The binder covered a surface of the DUF6891 domain-containing protein from Polyangiaceae made up of a loop, neighbouring strands and a few helical residues.

Target: MSEHGHLFDEVRRIVQAGRSKKDLFDAVKTMTADPNTASIAGKLRGYAAKLWNQAEFEEKSWRGVSTNDRIDKAFEFLEQAGIFAAQDYWCCSSCGHSAAAEAMTERKTRGYVFYHQQDTERGVEGEGLMLAYGSYEGEDEKTVAIAREICAALDRFGVPHEWNGSPMTRIFVEPFEWRKRRATTVPPIPPGERGKVLSRKPRDDSGGDASTEEAAPKTPEFDARLTHPDGRVWMARMGDGALELRIRDAEGDEFNRVVKSKNPRADLESRIAELQAEGFSVAGD

Starting minibinder, 65 residues: MRRLLAALNPEGQKEMEEAVRKFRSGRVTASEVREFLEEMFLSPPSERGRELYEDFLRYFRELRR

Modelled complex:
């Protein structure tokens, strides 16, 4: 690719990012709207169509659940937990953070997580994937809390990653083979694979002390409680415009979440049906 | 530099860019830069943090040439 090679590279990136066919051809149209690039519009469009067809063909040969599939699920989980989550989001860090902060404010989420287009370029080359994040309040302590939730979601869905604990550094998803699907739906991760994939540090008994005999708080009444034979527990309480969740995974780790909801009853019923399809049972009396 | 900044969240990028400007203008010493990098990447210690620390430290050493 001689004088317009960067446009052909951008087409390749868009396809590899798993963007929609509409997004791809809208981008081609935008790239060739300028008089300086209009002369290559046919060639660029043909190249985009060729790459799209190759990607669809290759995707059909993929077996099993990829790291990209697991990231998709982690981001979906984070969205349900009230964290704005976006992939291949804007061109660079400054644009991505500005847009994510605006989306977070508009949607009133507790924070955000994303990787941008330059991150995609590195991920496609097998160099791992950087996740940027922020909190609604913008304070370091709140931003650290959001990052911990992101890391917990990555752990939940078996995504190897590293983070040094600082709100100043991004979360690094360890190198993996890039297999981003064009499909918007990923098959559920088998129950036996959730919460088992990552090194879960054993609780350190040296930090436990015998003086932790606080009075037990009253157990709040829950609107739903579901259990799975592998030991998972899911509990929910409807609040004003939210679902308050308490989740115990198969390893016994507990999580509390507040999920914003315009219709908490409808969202609760939908989630219960989804969990029952995964093998959860509603706790009877 | 841009590759190195890719590892930082937005506030980290702002602080790093300011540190570079101060170092180039002589407003901070090499020792102060090292302390800054230690606080950003090694508190708490981690393998990833040590890698970042060494990469940025090398970058500042190159700025003196």
């Amino acid at each position: 690719m001689s004088e317009h090679g960067h446009l052909f590279d951008e087409v390749r990136r868009i396809v590899q990012a798993g963007r929609s066919k509409k997004d791809l051809f809208d981008a081609v149209k935008t790239m060739t709207a300028d008089p300086n690039t209009a002369s290559i519009a046919g060639k660029l469009r043909g190249y985009a169509a060729k790459l799209w067809n190759q990607a669809e063909f290759e995707e059909k040969s993929w077996r099993g659940v990829s790291t990209n599939d697991r990231i998709d699920k982690a981001f979906e989980f984070l969205e349900q937990a009230g964290i704005f989550a976006a992939q291949d989001y804007w061109c660079c860090s400054s644009c991505g953070h500005s847009a994510a902060a605006e989306a977070m404010t508009e949607r009133k989420t507790r924070g955000y997580v994303f990787y941008h287009q330059q991150d995609t370029e590195r991920g496609v080359e097998g160099e791992g994937l950087m996740l940027a994040y922020g909190s609604y309040e913008g304070e370091d302590e709140k931003t650290v809390a959001i990052a911990r939730e992101i890391c917990a979601a990555l752990d939940r869905f078996g995504v190897p990653h590293e983070w040094n604990g600082s709100p100043m550094t991004r979360i690094f998803v360890e190198p993996f083979e890039w297999r981003k699907r064009r499909a918007t739906t990923v098959p559920p991760i088998p129950p036996g694979e959730r919460g088992k994939v990552l090194s879960r540090k054993p609780r350190d008994d040296s930090g436990g002390d015998a003086s932790t005999e606080e009075a037990a708080p009253k157990t709040p009444e829950f609107d739903a409680r579901l259990t799975h034979p592998d030991g998972r527990v899911w509990m929910a309480r409807m609040g004003d415009g939210a679902l308050e969740l308490r989740i115990r995974d198969a390893e016994g780790d507990e999580f509390n979440r507040v999920v914003k909801s315009k219709n908490p009853r409808a969202d609760l019923e939908s989630r219960i049906a989804e969990l029952q399809a995964e093998g959860f049972s509603v706790a009877g009396d | 530099m841009r590759r190195l900044l890719a590892a930082l969240n937005p506030e980290g990028q702002k602080e790093m860019e300011e540190a570079v400007r101060k170092f180039r203008s002589g407003r901070v010493t090499a020792s102060e830069v090292r302390e800054f990098l230690e606080e950003m990447f090694l508190s708490p210690p981690s393998e990833r943090g040590r890698e970042l620390y060494e990469d940025f430290l090398r970058y500042f050493r190159e700025l003196r040439r």

The binder's N-terminal loop made backbone hydrogen bonds to target M168 and R170, while its three helices added side-chain contacts. Every structure here was computed, and every gain or loss is likewise an estimate rather than a measurement.

## Step 1: Position 12

G to K at position 12 left a weaker predicted binder. This first-helix glycine had grazed target M168, so lysine may have lacked room, though the variant could not be placed reliably.

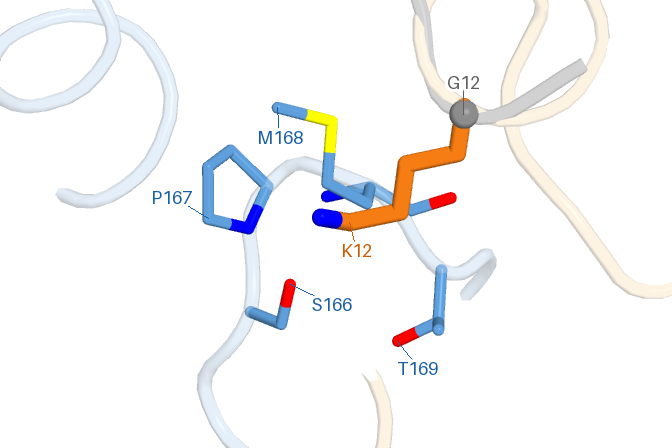
G to K at position 12, with the old residue gray, the new orange, and target residues S166 to T169 blue. These views use one predicted model apiece and draw its polar contacts as dashes; only those that persist from model to model count as bonds in the text.

## Step 2: Positions 9 and 10

N to Q at position 9 with P to E at position 10 underperformed the starting design in the prediction. Binder N9 had hydrogen-bonded to the backbone of target Y133 and P167, while P10 rested on target H97. No dependable pose emerged, and neither mutation could be blamed alone.

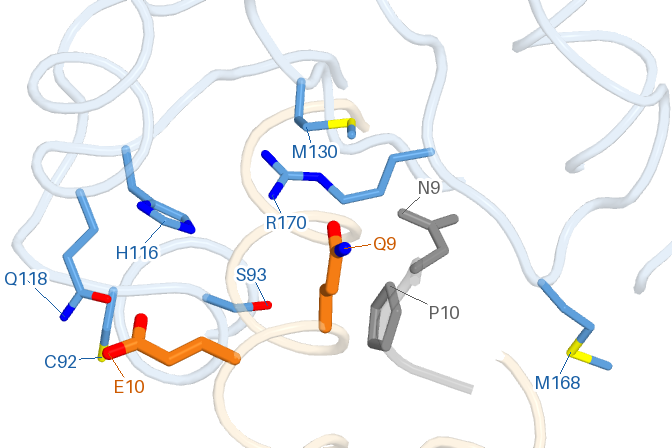
N to Q at position 9 and P to E at position 10, with target S93, M130 and M168.

## Step 3: Positions 11 and 44

For E to G at position 11 with P to E at position 44, the computed verdict was an improvement, and both were kept. Position 11 largely withdrew from target M168, while binder E44 packed against target N164, which proline had only brushed. The binder shifted, and its R48 gained a backbone hydrogen bond with target E162. Closer seating along this loop may have helped.

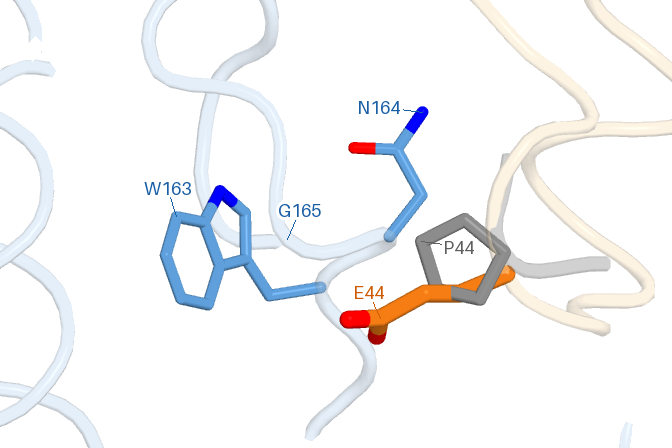
P to E at position 44, with target W163, N164 and G165.

## Step 4: Positions 8 and 51

The variant with L to H at position 8 and E to A at position 51 was predicted to bind far worse. Binder L8 had only skimmed target M168 to R170, and E51, in the third helix, had no stable partner. Those contacts did not explain the loss, and the new pose was uncertain.

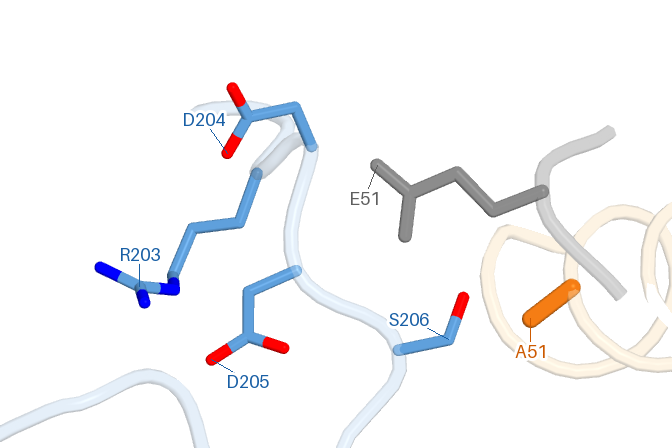
E to A at position 51, overlaid on the earlier pose with target R203 to S206.

## Step 5: Positions 3 and 13

Against the best design so far, R to K at position 3 with Q to P at position 13 bound far worse in the model, with no reliable placement. Binder R3 had made no lasting contact, and Q13 had just reached target S93. Proline might have disrupted the first helix, but was not tested alone.

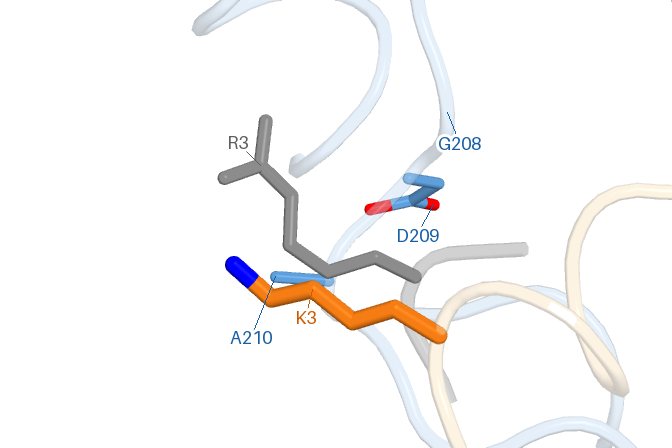
R to K at position 3, overlaid on the earlier pose with target G208 to A210.

## Step 6: Positions 7 and 48

A to V at position 7 with R to Q at position 48 weakened predicted binding and left the pose unresolved. Binder A7 had paired backbones with target R170, while R48, in the third helix, lay against target E162 and F172. A shorter, neutral glutamine plausibly suited that acidic and aromatic patch less well, though valine could also have contributed.

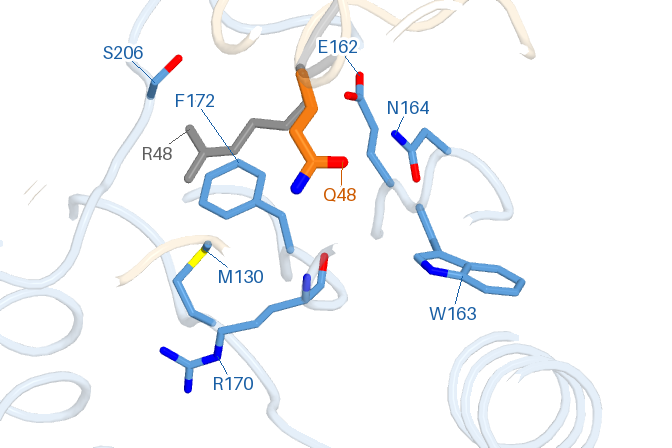
R to Q at position 48, with target E162, N164 and F172.

## Step 7: Position 9

N to Q at position 9 outperformed the best design so far in the prediction and was carried forward. Glutamine kept the hydrogen bonds to target Y133 and M168, lost that to P167, and added packing against P167, T169 and R170. The pose shifted, loosening binder E15 from target M168. The extra methylene probably filled the site better, suggesting that the loss in step 2 depended on the accompanying mutation or the earlier background.

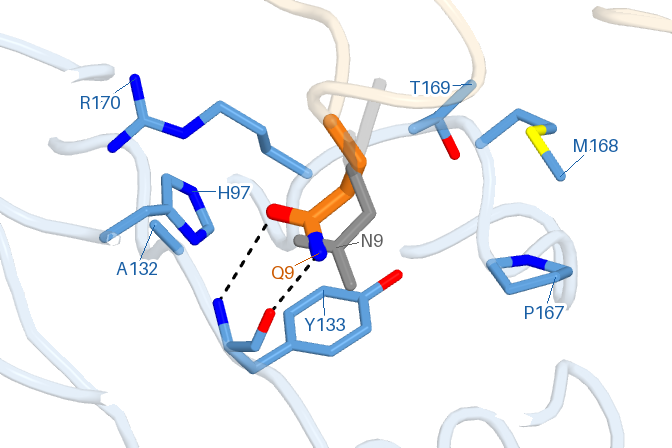
N to Q at position 9, with target Y133 and P167 to R170.

## Step 8: Positions 6, 10 and 15

A to P at position 6, P to E at position 10 and E to K at position 15 gave an improved binder by computation, and all were kept. Binder P6 retained the backbone hydrogen bond to target R170 and reached R122. E10 lay against target S94, and K15 restored packing on target M168. In the shifted pose, binder M40 and E44 gained backbone hydrogen bonds to target S166 and N164, respectively. No single mutation could take the credit.

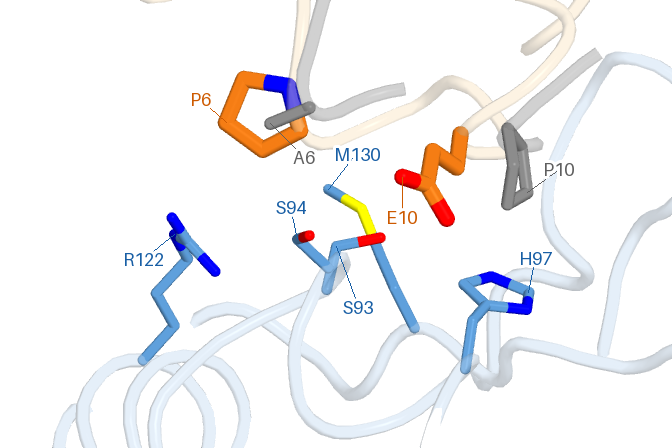
A to P at position 6 and P to E at position 10, with target S94, H97 and R122.

## Step 9: Positions 17 and 43

The variant with E to K at position 17 and S to P at position 43 was predicted to bind better and became the best design so far. Position 17 had no steady contact either way. Binder S43 had grazed target N164, whereas proline settled against G165 and S166. Added packing and a stiffer loop were plausible causes, although the charge reversal could have mattered.

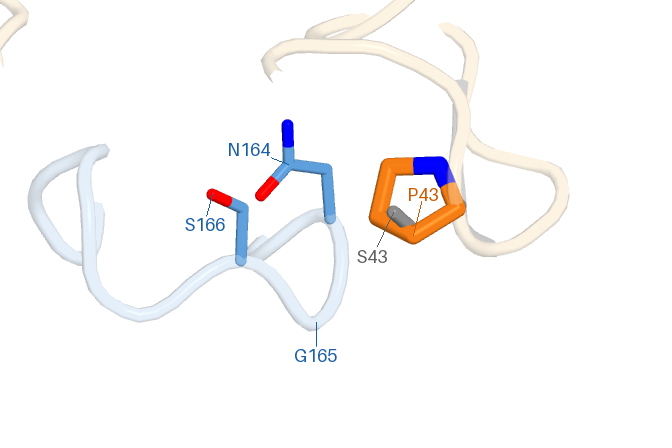
S to P at position 43, with target N164, G165 and S166.

## Step 10: Positions 7 and 43

Compared with that design, A to Q at position 7 with P to N at position 43 bound far worse in the model. Binder Q7 preserved the contacts with target M130 and R170, while N43 traded proline's packing for a hydrogen bond to the backbone of target G165. The pose moved, bringing binder R34 onto target F255. Losing proline's fit may have outweighed these additions.

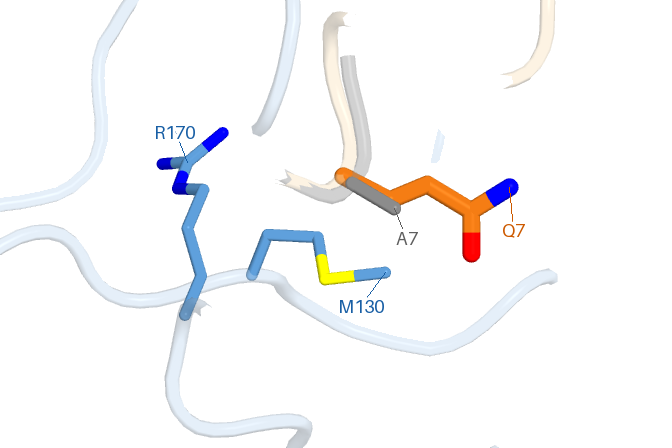
A to Q at position 7, with target M130 and R170.

## Step 11: Positions 7, 9 and 12

A to E at position 7, Q to N at position 9 and G to A at position 12 left a much weaker predicted binder. Position 7 lost its packing on target M130, position 9 its packing on R170, and binder M40 its backbone hydrogen bond to target N164. Binder N9 gained hydrogen bonds to target H97 and P167, and A12 leaned on target M168, apparently without compensating.

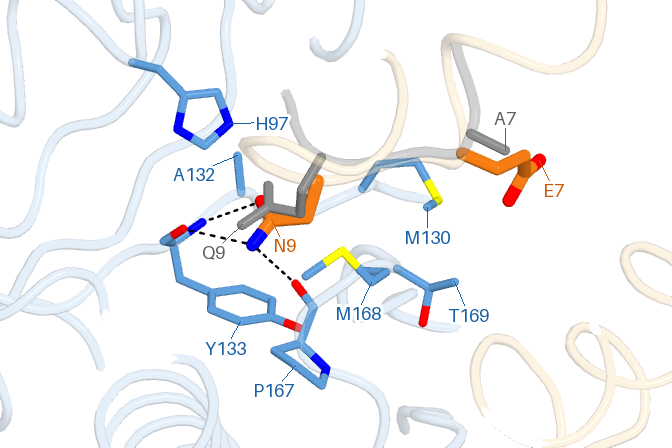
Q to N at position 9 and A to E at position 7, with target H97, M130 and Y133.

## Step 12: Positions 12, 41 and 43

G to A at position 12, F to T at position 41 and P to H at position 43 fell far short of the best design so far in predicted binding. Binder A12 and H43 both packed against the target loop, but T41 lacked phenylalanine's contact with target T169. As the binder shifted, its K15 left target M168, and its M40 lost backbone hydrogen bonds to target N164 and S166. Together the mutations seemed to unseat the second helix.

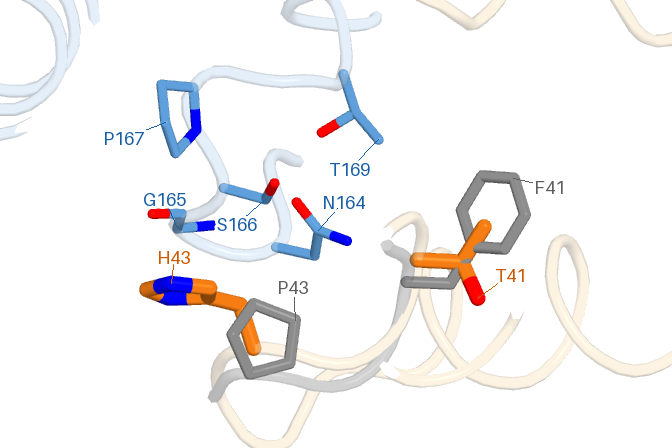
P to H at position 43 and F to T at position 41, with target N164, G165 and T169.

## Step 13: Positions 10 and 48

For E to Q at position 10 with R to F at position 48, the computed verdict was severe impairment, without a trustworthy pose. Binder E10 had rested on target S94 and H97. Phenylalanine at 48 could in principle have met target F172, but offered no positive charge to complement E162.

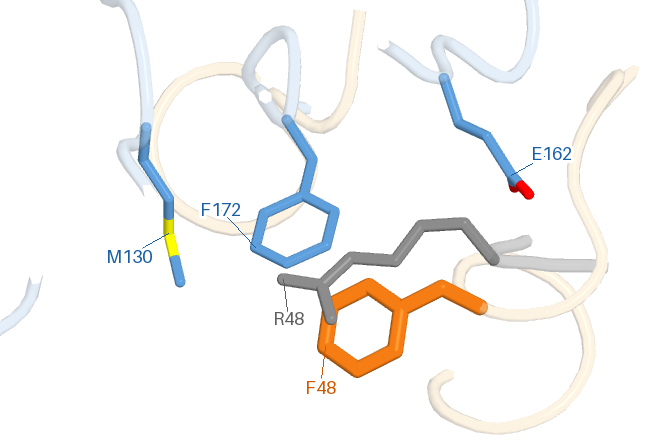
R to F at position 48, with target M130, E162 and F172.

## Step 14: Positions 9 and 46

The variant with Q to N at position 9 and S to R at position 46 was expected to bind far worse. Asparagine again gave up packing on target R170, while arginine, like serine, lay against target N164. The pose shifted, breaking binder E44's salt bridge to target R148 and reducing packing on target G165 and S166. Step 7 implicated the shorter amide, though the bulky arginine may also have disturbed its loop.

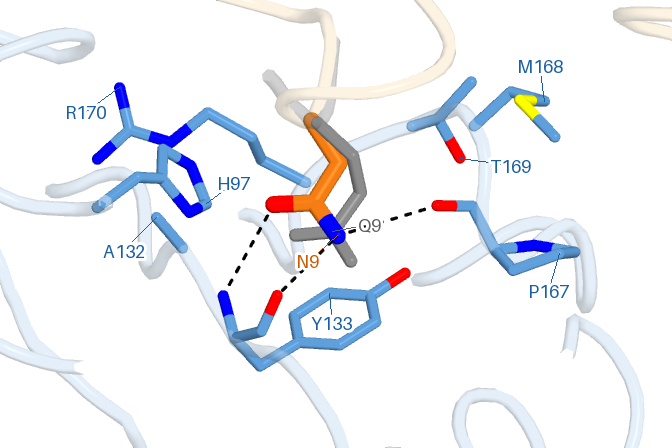
Q to N at position 9, with target Y133 and P167 to R170.

## Step 15: Positions 10 and 48

Against the best design so far, E to Q at position 10 with R to V at position 48 bound far worse in the model and could not be placed with confidence. Valine probably lacked the reach to span target E162 and F172. Since step 13 also carried Q10, the two positions' effects remained entangled.

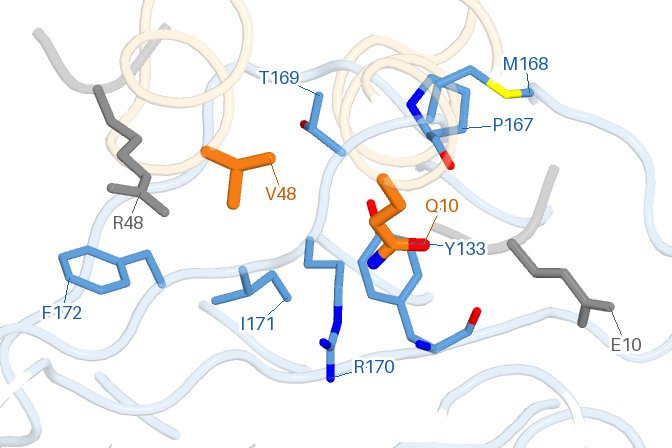
R to V at position 48 and E to Q at position 10, with target Y133, R170 and F172.

## Step 16: Positions 9 and 40

Q to V at position 9 with M to F at position 40 greatly weakened predicted binding and left the pose uncertain. Valine could not supply the side-chain hydrogen bond to target Y133, and a rigid ring may have fitted target M168 less well than flexible methionine.

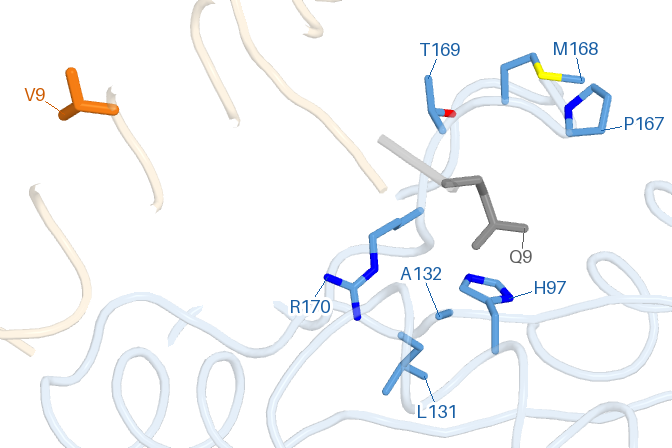
Q to V at position 9, with target H97, A132 and P167 to R170.

## The best design

The design from step 9, carrying the mutations of steps 3, 7, 8 and 9, was best overall. It had a confidently modelled interface and was predicted to bind far better than the start.

Final sequence: MRRLLPALQEGGQKKMKEAVRKFRSGRVTASEVREFLEEMFLPEPSERGRELYEDFLRYFRELRR

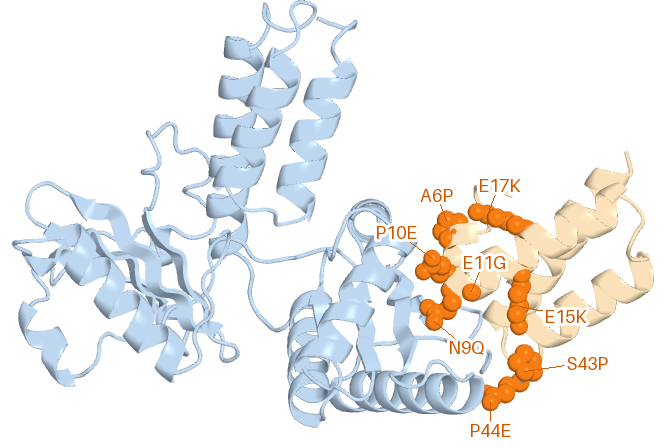
The final complex, with the target pale blue, the binder pale orange and side chains that differ from the start as orange spheres.

## What the target wants

The predictions favored gripping the target's E162 to R170 loop with two binder segments, both rich in backbone hydrogen bonds. In the first, they favored proline at 6, a small alanine at 7 against target M130 and, most clearly, glutamine at 9, whose longer amide side chain combined a hydrogen bond to target Y133 with broad packing. Binder E10 and K15 added contacts alongside.

In the second, they favored hydrophobic M40 and F41 against target M168 and T169, proline at 43 against G165 and S166, an acid at 44 facing R148, and a long, positive arginine at 48 across E162 and F172.

They disfavored lysine at 12 and shorter side chains at 9, along with combinations that enlarged A7, put proline at 13, or replaced L8, M40, F41, P43 or R48. Only positions 9 and 12 were mutated alone, so the other preferences remained inferences from grouped mutations.